# Editing a minibinder against a PhoU domain-containing protein

The target is a bacterial PhoU domain-containing protein, and the sequence here may be just one domain of it. Its site is mostly helical, mixing hydrophobic side chains with polar and charged ones.

Target sequence: MAVLANSLADDFNNILTVILGASSLIDCDSKTPPELLMCVSLIRASAEHAASLSNRLVQICSISKHRKNSKRLKKCIG

Starting design, a 91-residue minibinder: SPSIKEPKKILLKRLTKLIKELEKEGKKDDAKRLKKAKKKLSKFSEEDAKKFSGEGDEEIQREIIRIIMEKMFEISLAIALLVYVIKKLSQ

Folding the sequences together gives this model.
């Protein structure tokens, strides 16, 4: 289960790496229209938020595993 | 209820467009990286997502699917914006 979550996170991270890398090569000199500069800012904000969701996914999978182990331990002790 | 079917379809479609634009720009290594990720994502199913919790805790399964759905939508938005910018700058 953790292996599948890590594999999916790797696929998303590979996509995000390309998106962020390509956006960083966009020339932001005085000739770049402000609309396009705003798009670059949105691209980076979206990618950073999507990257934080990967961490949240791993945490939720870990919490689910700990909850099930805790239930089994309490049942054996109680 | 949340599902990854529609966001996955959108993501794969927009990945294809970005791959083509990167190839036009001569960014072959980036395009190859995206092709590999796209291929793996195309095989990822909702049943695979449900296995992340493993034992049928429906509440946790729904939250996992919601997170994946949100991430697919956000990545899809970022791709659409990037393709738009690339096309505008190449005029």
């Amino acid at each position: 289960m953790a292996v599948l979550a890590n594999s999916l996170a790797d696929d998303f991270n590979n996509i995000l790496t390309v998106i962020l890398g390509a956006s960083s090569l966009i020339d932001c000199d005085s000739k770049t229209p402000p609309e396009l500069l705003m798009c670059v800012s949105l691209i980076r904000a979206s990618a950073e938020h999507a990257a934080s969701l990967s961490n949240r996914l791993v945490q939720i999978c870990s919490i689910s595993k700990h909850r099930k182990n805790s239930k089994r331990l309490k049942k054996c002790i109680g | 209820s949340p599902s990854i079917k529609e966001p996955k379809k959108i993501l794969l479609k927009r990945l294809t467009k970005l791959i083509k634009e990167l190839e036009k720009e001569g960014k072959k290594d980036d395009a190859k990286r995206l092709k590999k990720a796209k291929k793996k994502l195309s095989k990822f199913s909702e049943e695979d997502a449900k296995k992340f919790s493993g034992e049928g805790d429906e509440e946790i399964q729904r939250e996992i699917i919601r997170i994946i759905m949100e991430k697919m939508f956000e990545i899809s938005l970022a791709i659409a914006l990037l393709v738009y910018v690339i096309k505008k700058l190449s005029q």

Every structure and effect described here comes from a computational prediction, and none is measured. Each round edits the best design so far, called the parent, and is compared with it.

## Round 1: A37I

What happens when Ala37, in the binder's second helix, grows into isoleucine?

Result: The edit is predicted to be tolerated, and the parent stays. Alanine touches only target Ile15, while isoleucine also reaches Asp11 and Asn14. However, binder Arg33 and Leu41 lose some packing, which may cancel the gain.

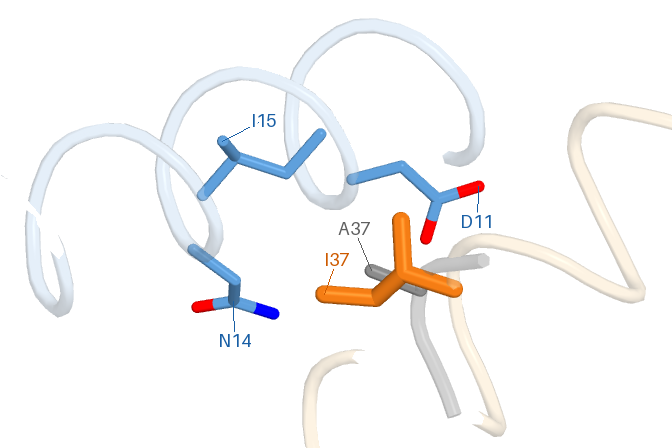
A37I beside target Asp11, Asn14 and Ile15, with the old side chain gray, the new one orange and target residues blue. Here and below, any dashes link polar atoms that lie close in one sampled model; some don't hold up in repeat predictions, and the text doesn't count them.

## Round 2: L82V

How does valine compare with Leu82 in the binder's long fourth helix?

Result: Predicted affinity decreases, so leucine remains. It spans target Ile19, Ala22 and Ile43, whereas valine keeps only Ile43. This hydrophobic patch seems to need the longer side chain's reach.

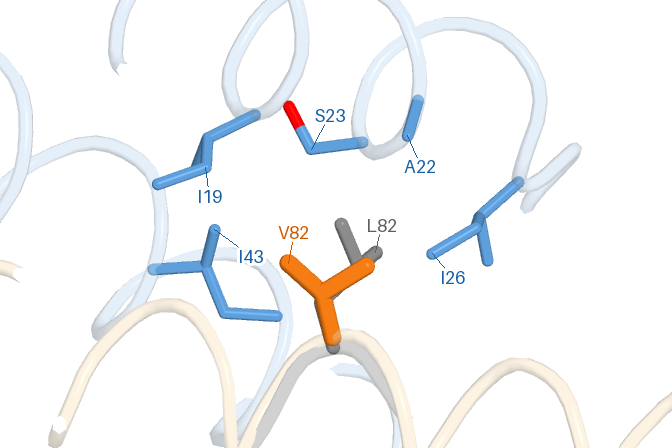
L82V with target Ile19, Ala22, Ser23, Ile26 and Ile43.

## Round 3: I68V

What does trimming one carbon from binder Ile68, in the same helix, do?

Result: The variant ranks about level with the parent and is not adopted. Isoleucine rests against target Leu8, while valine finds no consistent partner. That contact apparently contributes little by itself.

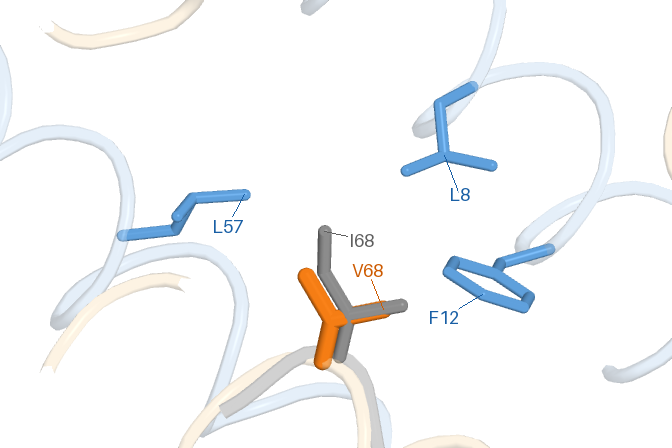
I68V with target Leu8, Phe12 and Leu57.

## Round 4: K40L

How does the binder fare with leucine replacing Lys40 in its second helix?

Result: The calculation strongly disfavors the edit, and lysine stays. Lysine both lies against target Asp11 and forms a salt bridge with it. Leucine still touches Asp11 and adds target Ile15, but cannot pair with a charge. The lost salt bridge is the likely cost.

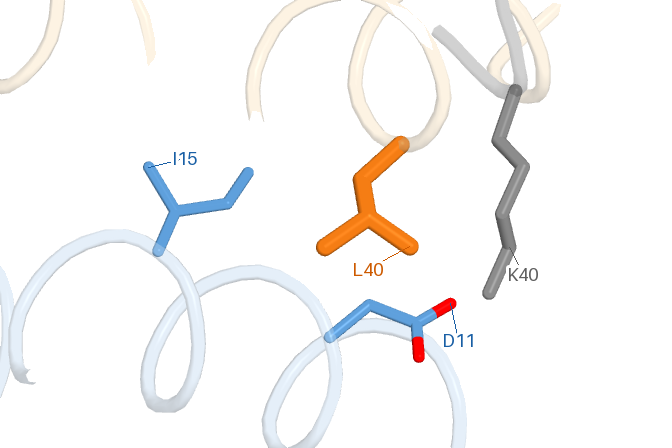
K40L with target Asp11 and Ile15, the old binder superimposed on the new pose.

## Round 5: A78W and Y84R

What follows from putting tryptophan at 78 and arginine at 84, both in the binder's fourth helix?

Result: The pair scores far below the parent and is dropped. Tryptophan extends alanine's contact with target Ile19 to Leu16, Ser46 and Ala47. Arginine loses tyrosine's hydrogen bond to target Glu35 and its packing against Leu36 and Cys39. Crowding at 78, the missing ring at 84, or both could be responsible.

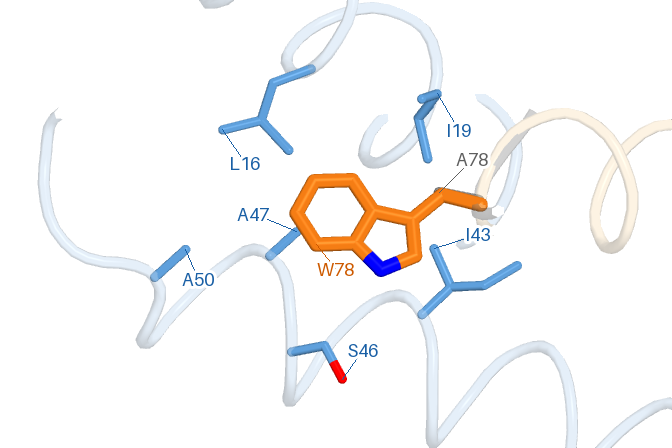
A78W with target Leu16, Ile19, Ile43, Ser46, Ala47 and Ala50.

## Round 6: E63I

What is the effect of exchanging Glu63, early in the binder's fourth helix, for isoleucine?

Result: The calculation is essentially indifferent, and glutamate is retained. Its salt bridge with target Arg56 disappears, and isoleucine only grazes target Ile60. Unlike the charge pair at binder Lys40, this one appears dispensable.

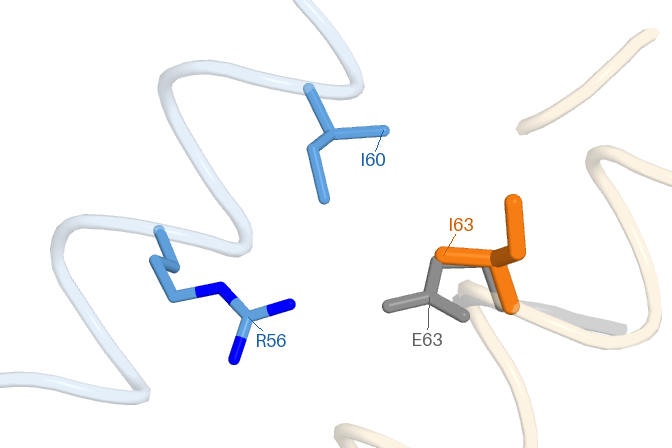
E63I with target Arg56 and Ile60.

## Round 7: I64R

How does arginine do in place of the binder's neighboring Ile64?

Result: The edit is predicted to be severely damaging and is discarded. Isoleucine sits against target Leu57 and Ile60, while the variant has no reliable modelled placement. A long, charged side chain probably suits this hydrophobic surface poorly, especially near the positive target Arg56.

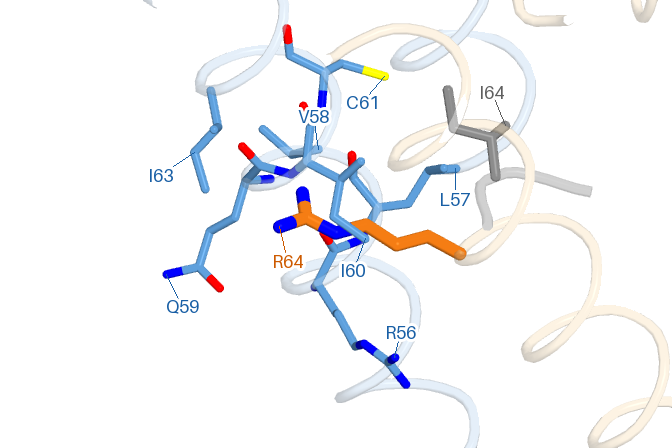
I64R, superimposed on the earlier design's pose, with target residues including Arg56, Leu57, Ile60 and Cys61.

## Round 8: L15M

What changes when Leu15, in the binder's first helix, becomes methionine?

Result: Predicted affinity holds roughly steady, leaving the parent in place. Both side chains touch target Ile15, consistent with one hydrophobic group standing in for another of similar size.

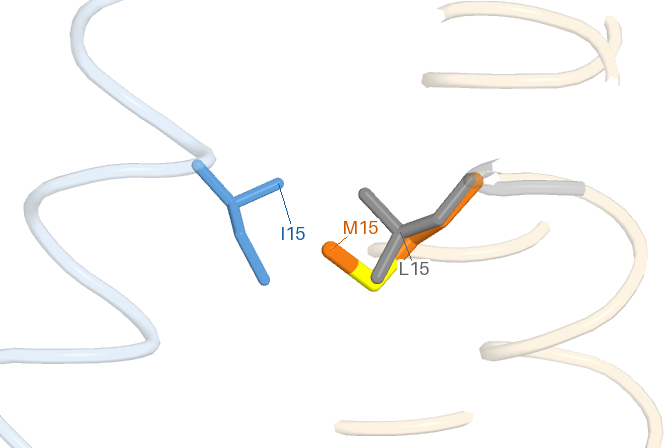
L15M with target Ile15.

## Round 9: A37L and L89F

How does the binder respond to leucine at 37 together with phenylalanine at 89, near its C terminus?

Result: This variant ranks worse and is set aside. Leu37 adds target Asp11 and Asn14 to alanine's Ile15 contact, while binder Arg33 loses its hydrogen bond to Asn14. Phe89 meets target Ile26 and Leu36, just as leucine does. The lost bond may matter, but neither edit is tested alone.

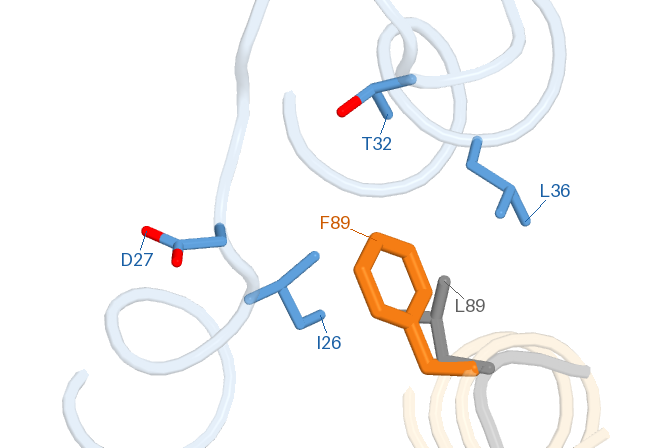
L89F with target Ile26, Asp27, Thr32 and Leu36.

## Round 10: I67M and V85Y

What comes of pairing methionine at 67 with tyrosine at 85 along the binder's fourth helix?

Result: Predicted affinity falls sharply, and the parent stands. In the parent, Ile67 lies against target Arg56 and Ile60, and Val85 against target Ile26 and Cys39. The variant cannot be placed with confidence. Tyrosine may be too bulky for valine's space, though methionine could also contribute.

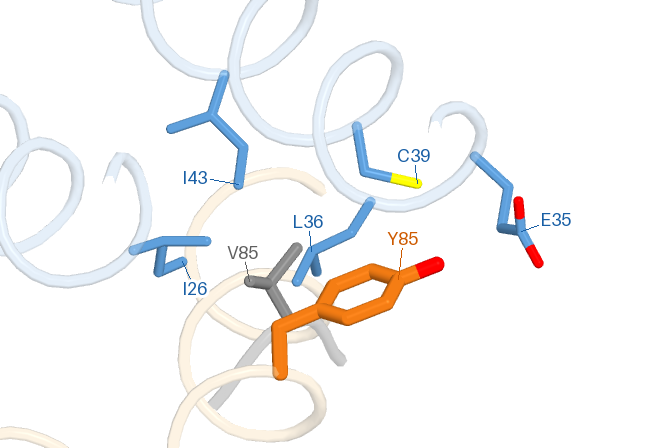
V85Y with target Ile26, Glu35, Leu36, Cys39 and Ile43.

## Round 11: L82A and V85H

What if binder Leu82 becomes alanine while Val85, one turn away, becomes histidine?

Result: The combination is heavily disfavored by the calculation and goes no further. No dependable pose emerges. Alanine probably cannot cover target Ile19, Ala22 and Ile43 as leucine does, and histidine brings a polar ring to valine's place by target Ile26 and Cys39. Their separate costs are unknown.

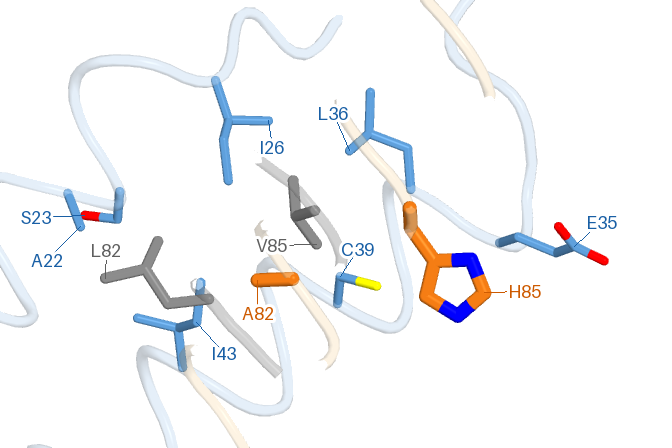
L82A and V85H with target Ala22, Ser23, Ile26, Glu35, Leu36, Cys39 and Ile43.

## Round 12: G54P

What does proline do in place of Gly54, in the loop before the binder's fourth helix?

Result: The edit is predicted to be advantageous, and this design becomes the parent. Glycine merely brushes target Met1 and Lys68, whereas proline packs against Met1. Binder Ser53 gains a hydrogen bond to target Ser64, although some packing is lost elsewhere. Proline restricts backbone motion, so it may hold the loop in a useful shape.

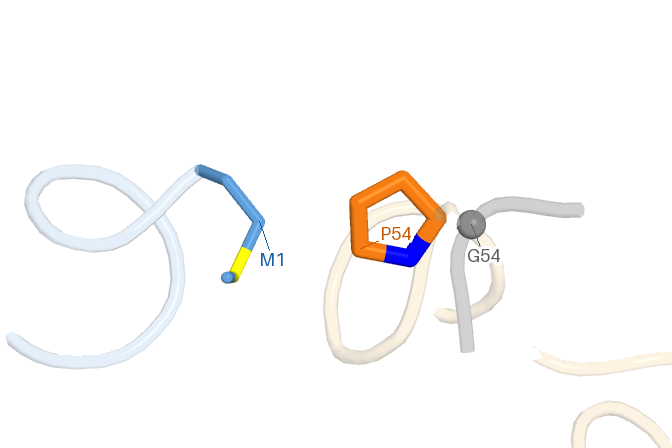
G54P with target Met1.

## Round 13: I67Q

With Pro54 in place, how does glutamine compare with binder Ile67?

Result: It scores below the parent, so isoleucine stays. In this parent, Ile67 contacts target Leu53, Arg56 and Leu57. Glutamine keeps only Arg56, and binder Glu70 loses its salt bridge to that residue. A polar amide is probably a poorer partner for the two target leucines.

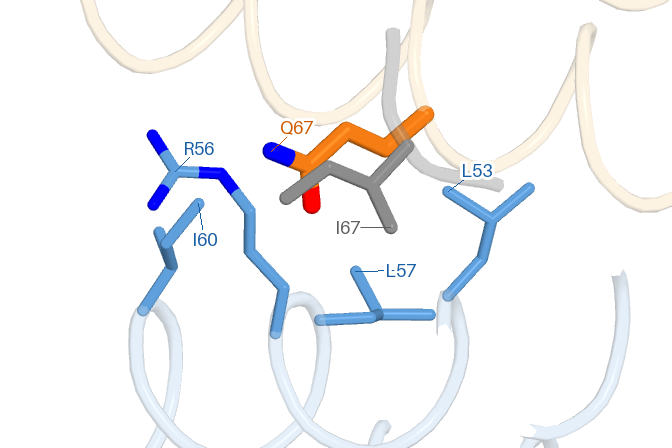
I67Q with target Leu53, Arg56, Leu57 and Ile60.

## Round 14: A37I and K71I

What happens when A37I returns, this time with isoleucine replacing Lys71 in the binder's fourth helix?

Result: Predicted affinity increases, and both edits enter the new parent. Ile37 adds target Asn14 to the Asp11 and Ile15 that alanine touches in the preceding parent. Ile71 gives up lysine's hydrogen bonds to target Ser54 and the Ala50 backbone, and packs against Phe12, Leu53 and Ser54.

Removing a charge from beside target Phe12 and Leu53 may outweigh those bonds. A37I alone makes little difference in round 1, which points toward K71I, but that test uses an earlier parent and K71I is never tried alone.

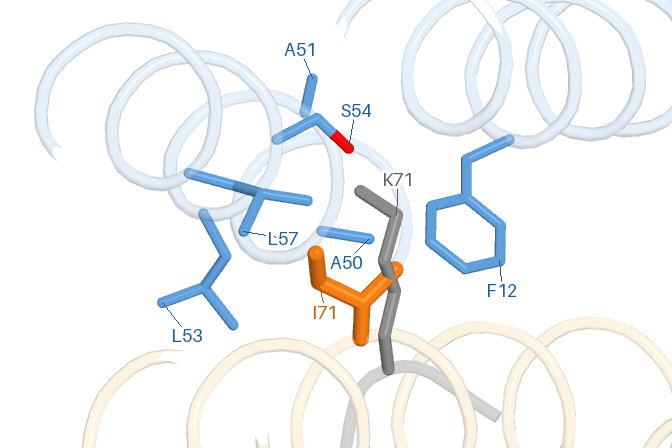
K71I with target Phe12, Ala50, Ala51, Leu53, Ser54 and Leu57.

## Round 15: D30E

What does lengthening Asp30 to glutamate do in the binder's second helix?

Result: The ranking hardly moves, and aspartate is kept. Both residues touch target Val18 and carry the same charge, so the extra carbon seems to offer nothing new.

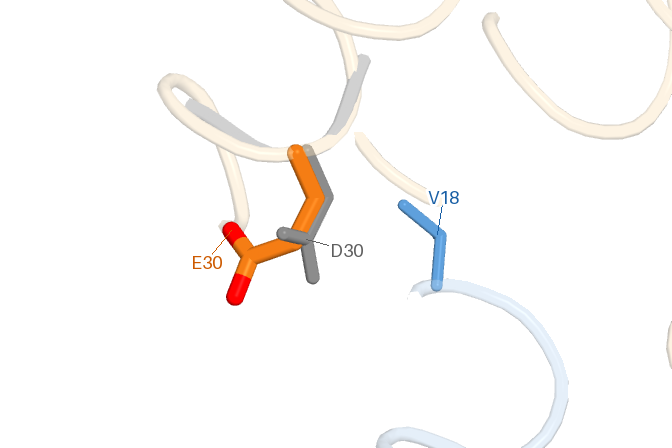
D30E with target Val18.

## Round 16: L41F and L89I

How do phenylalanine at 41, in the binder's second helix, and isoleucine at 89 fare together?

Result: The pair is predicted to be tolerated, with no clear gain, and the parent is unchanged. Leu41 only skims target Leu8, Phe12 and Ile15, while phenylalanine packs against the first two. Ile89 gives up leucine's packing against target Ile26 and Leu36, just grazing the latter. The effects may offset each other, or both may be small.

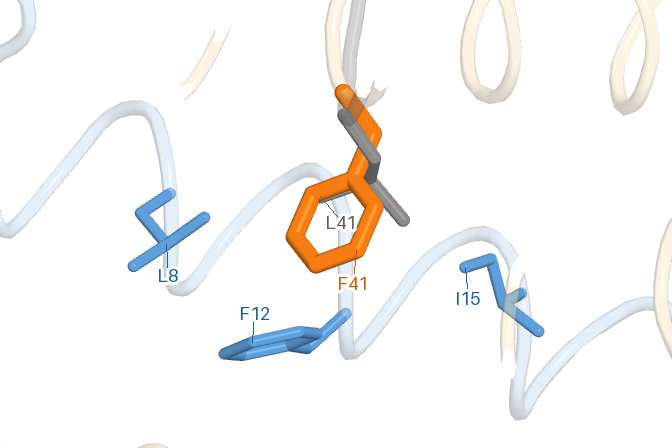
L41F with target Leu8, Phe12 and Ile15.

## The design with A37I, G54P and K71I

The best design overall comes from round 14. It ranks far better than the start, and its interface is predicted with confidence.

Final sequence: SPSIKEPKKILLKRLTKLIKELEKEGKKDDAKRLKKIKKKLSKFSEEDAKKFSPEGDEEIQREIIRIIMEIMFEISLAIALLVYVIKKLSQ

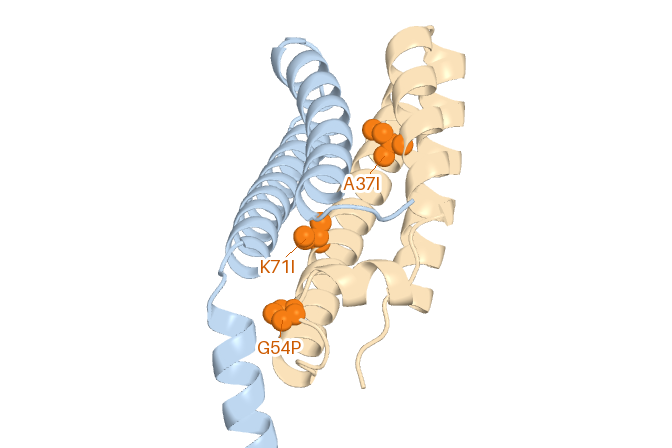
The final complex, with the target pale blue, the binder pale orange and side chains that differ from the start as orange spheres.

## What this target wants

The predictions favor a long hydrophobic face on the binder's fourth helix. Ile64, Ile67 and Ile71 cover target Phe12 and the stretch from Leu53 to Cys61. Further along, Leu82 reaches target Ile19, Ala22 and Ile43, and compact Val85 meets target Ile26, Leu36 and Cys39. Binder Phe52 and Ile75 add hydrophobic contacts, though no round tests them.

The calculations also favor a positive side chain at binder position 40, facing target Asp11, and proline at loop position 54. Binder positions 15, 30, 63 and 68 accept the substitutions tried, as position 37 accepts isoleucine.

The predictions argue against leucine at binder position 40, arginine at 64, glutamine at 67 and shortening Leu82. Large rings at 78 or 85 and arginine at 84 call for caution, although they are tested only in pairs. Across these rounds, matching a side chain's size and chemistry to its surroundings appears to matter more than adding contacts.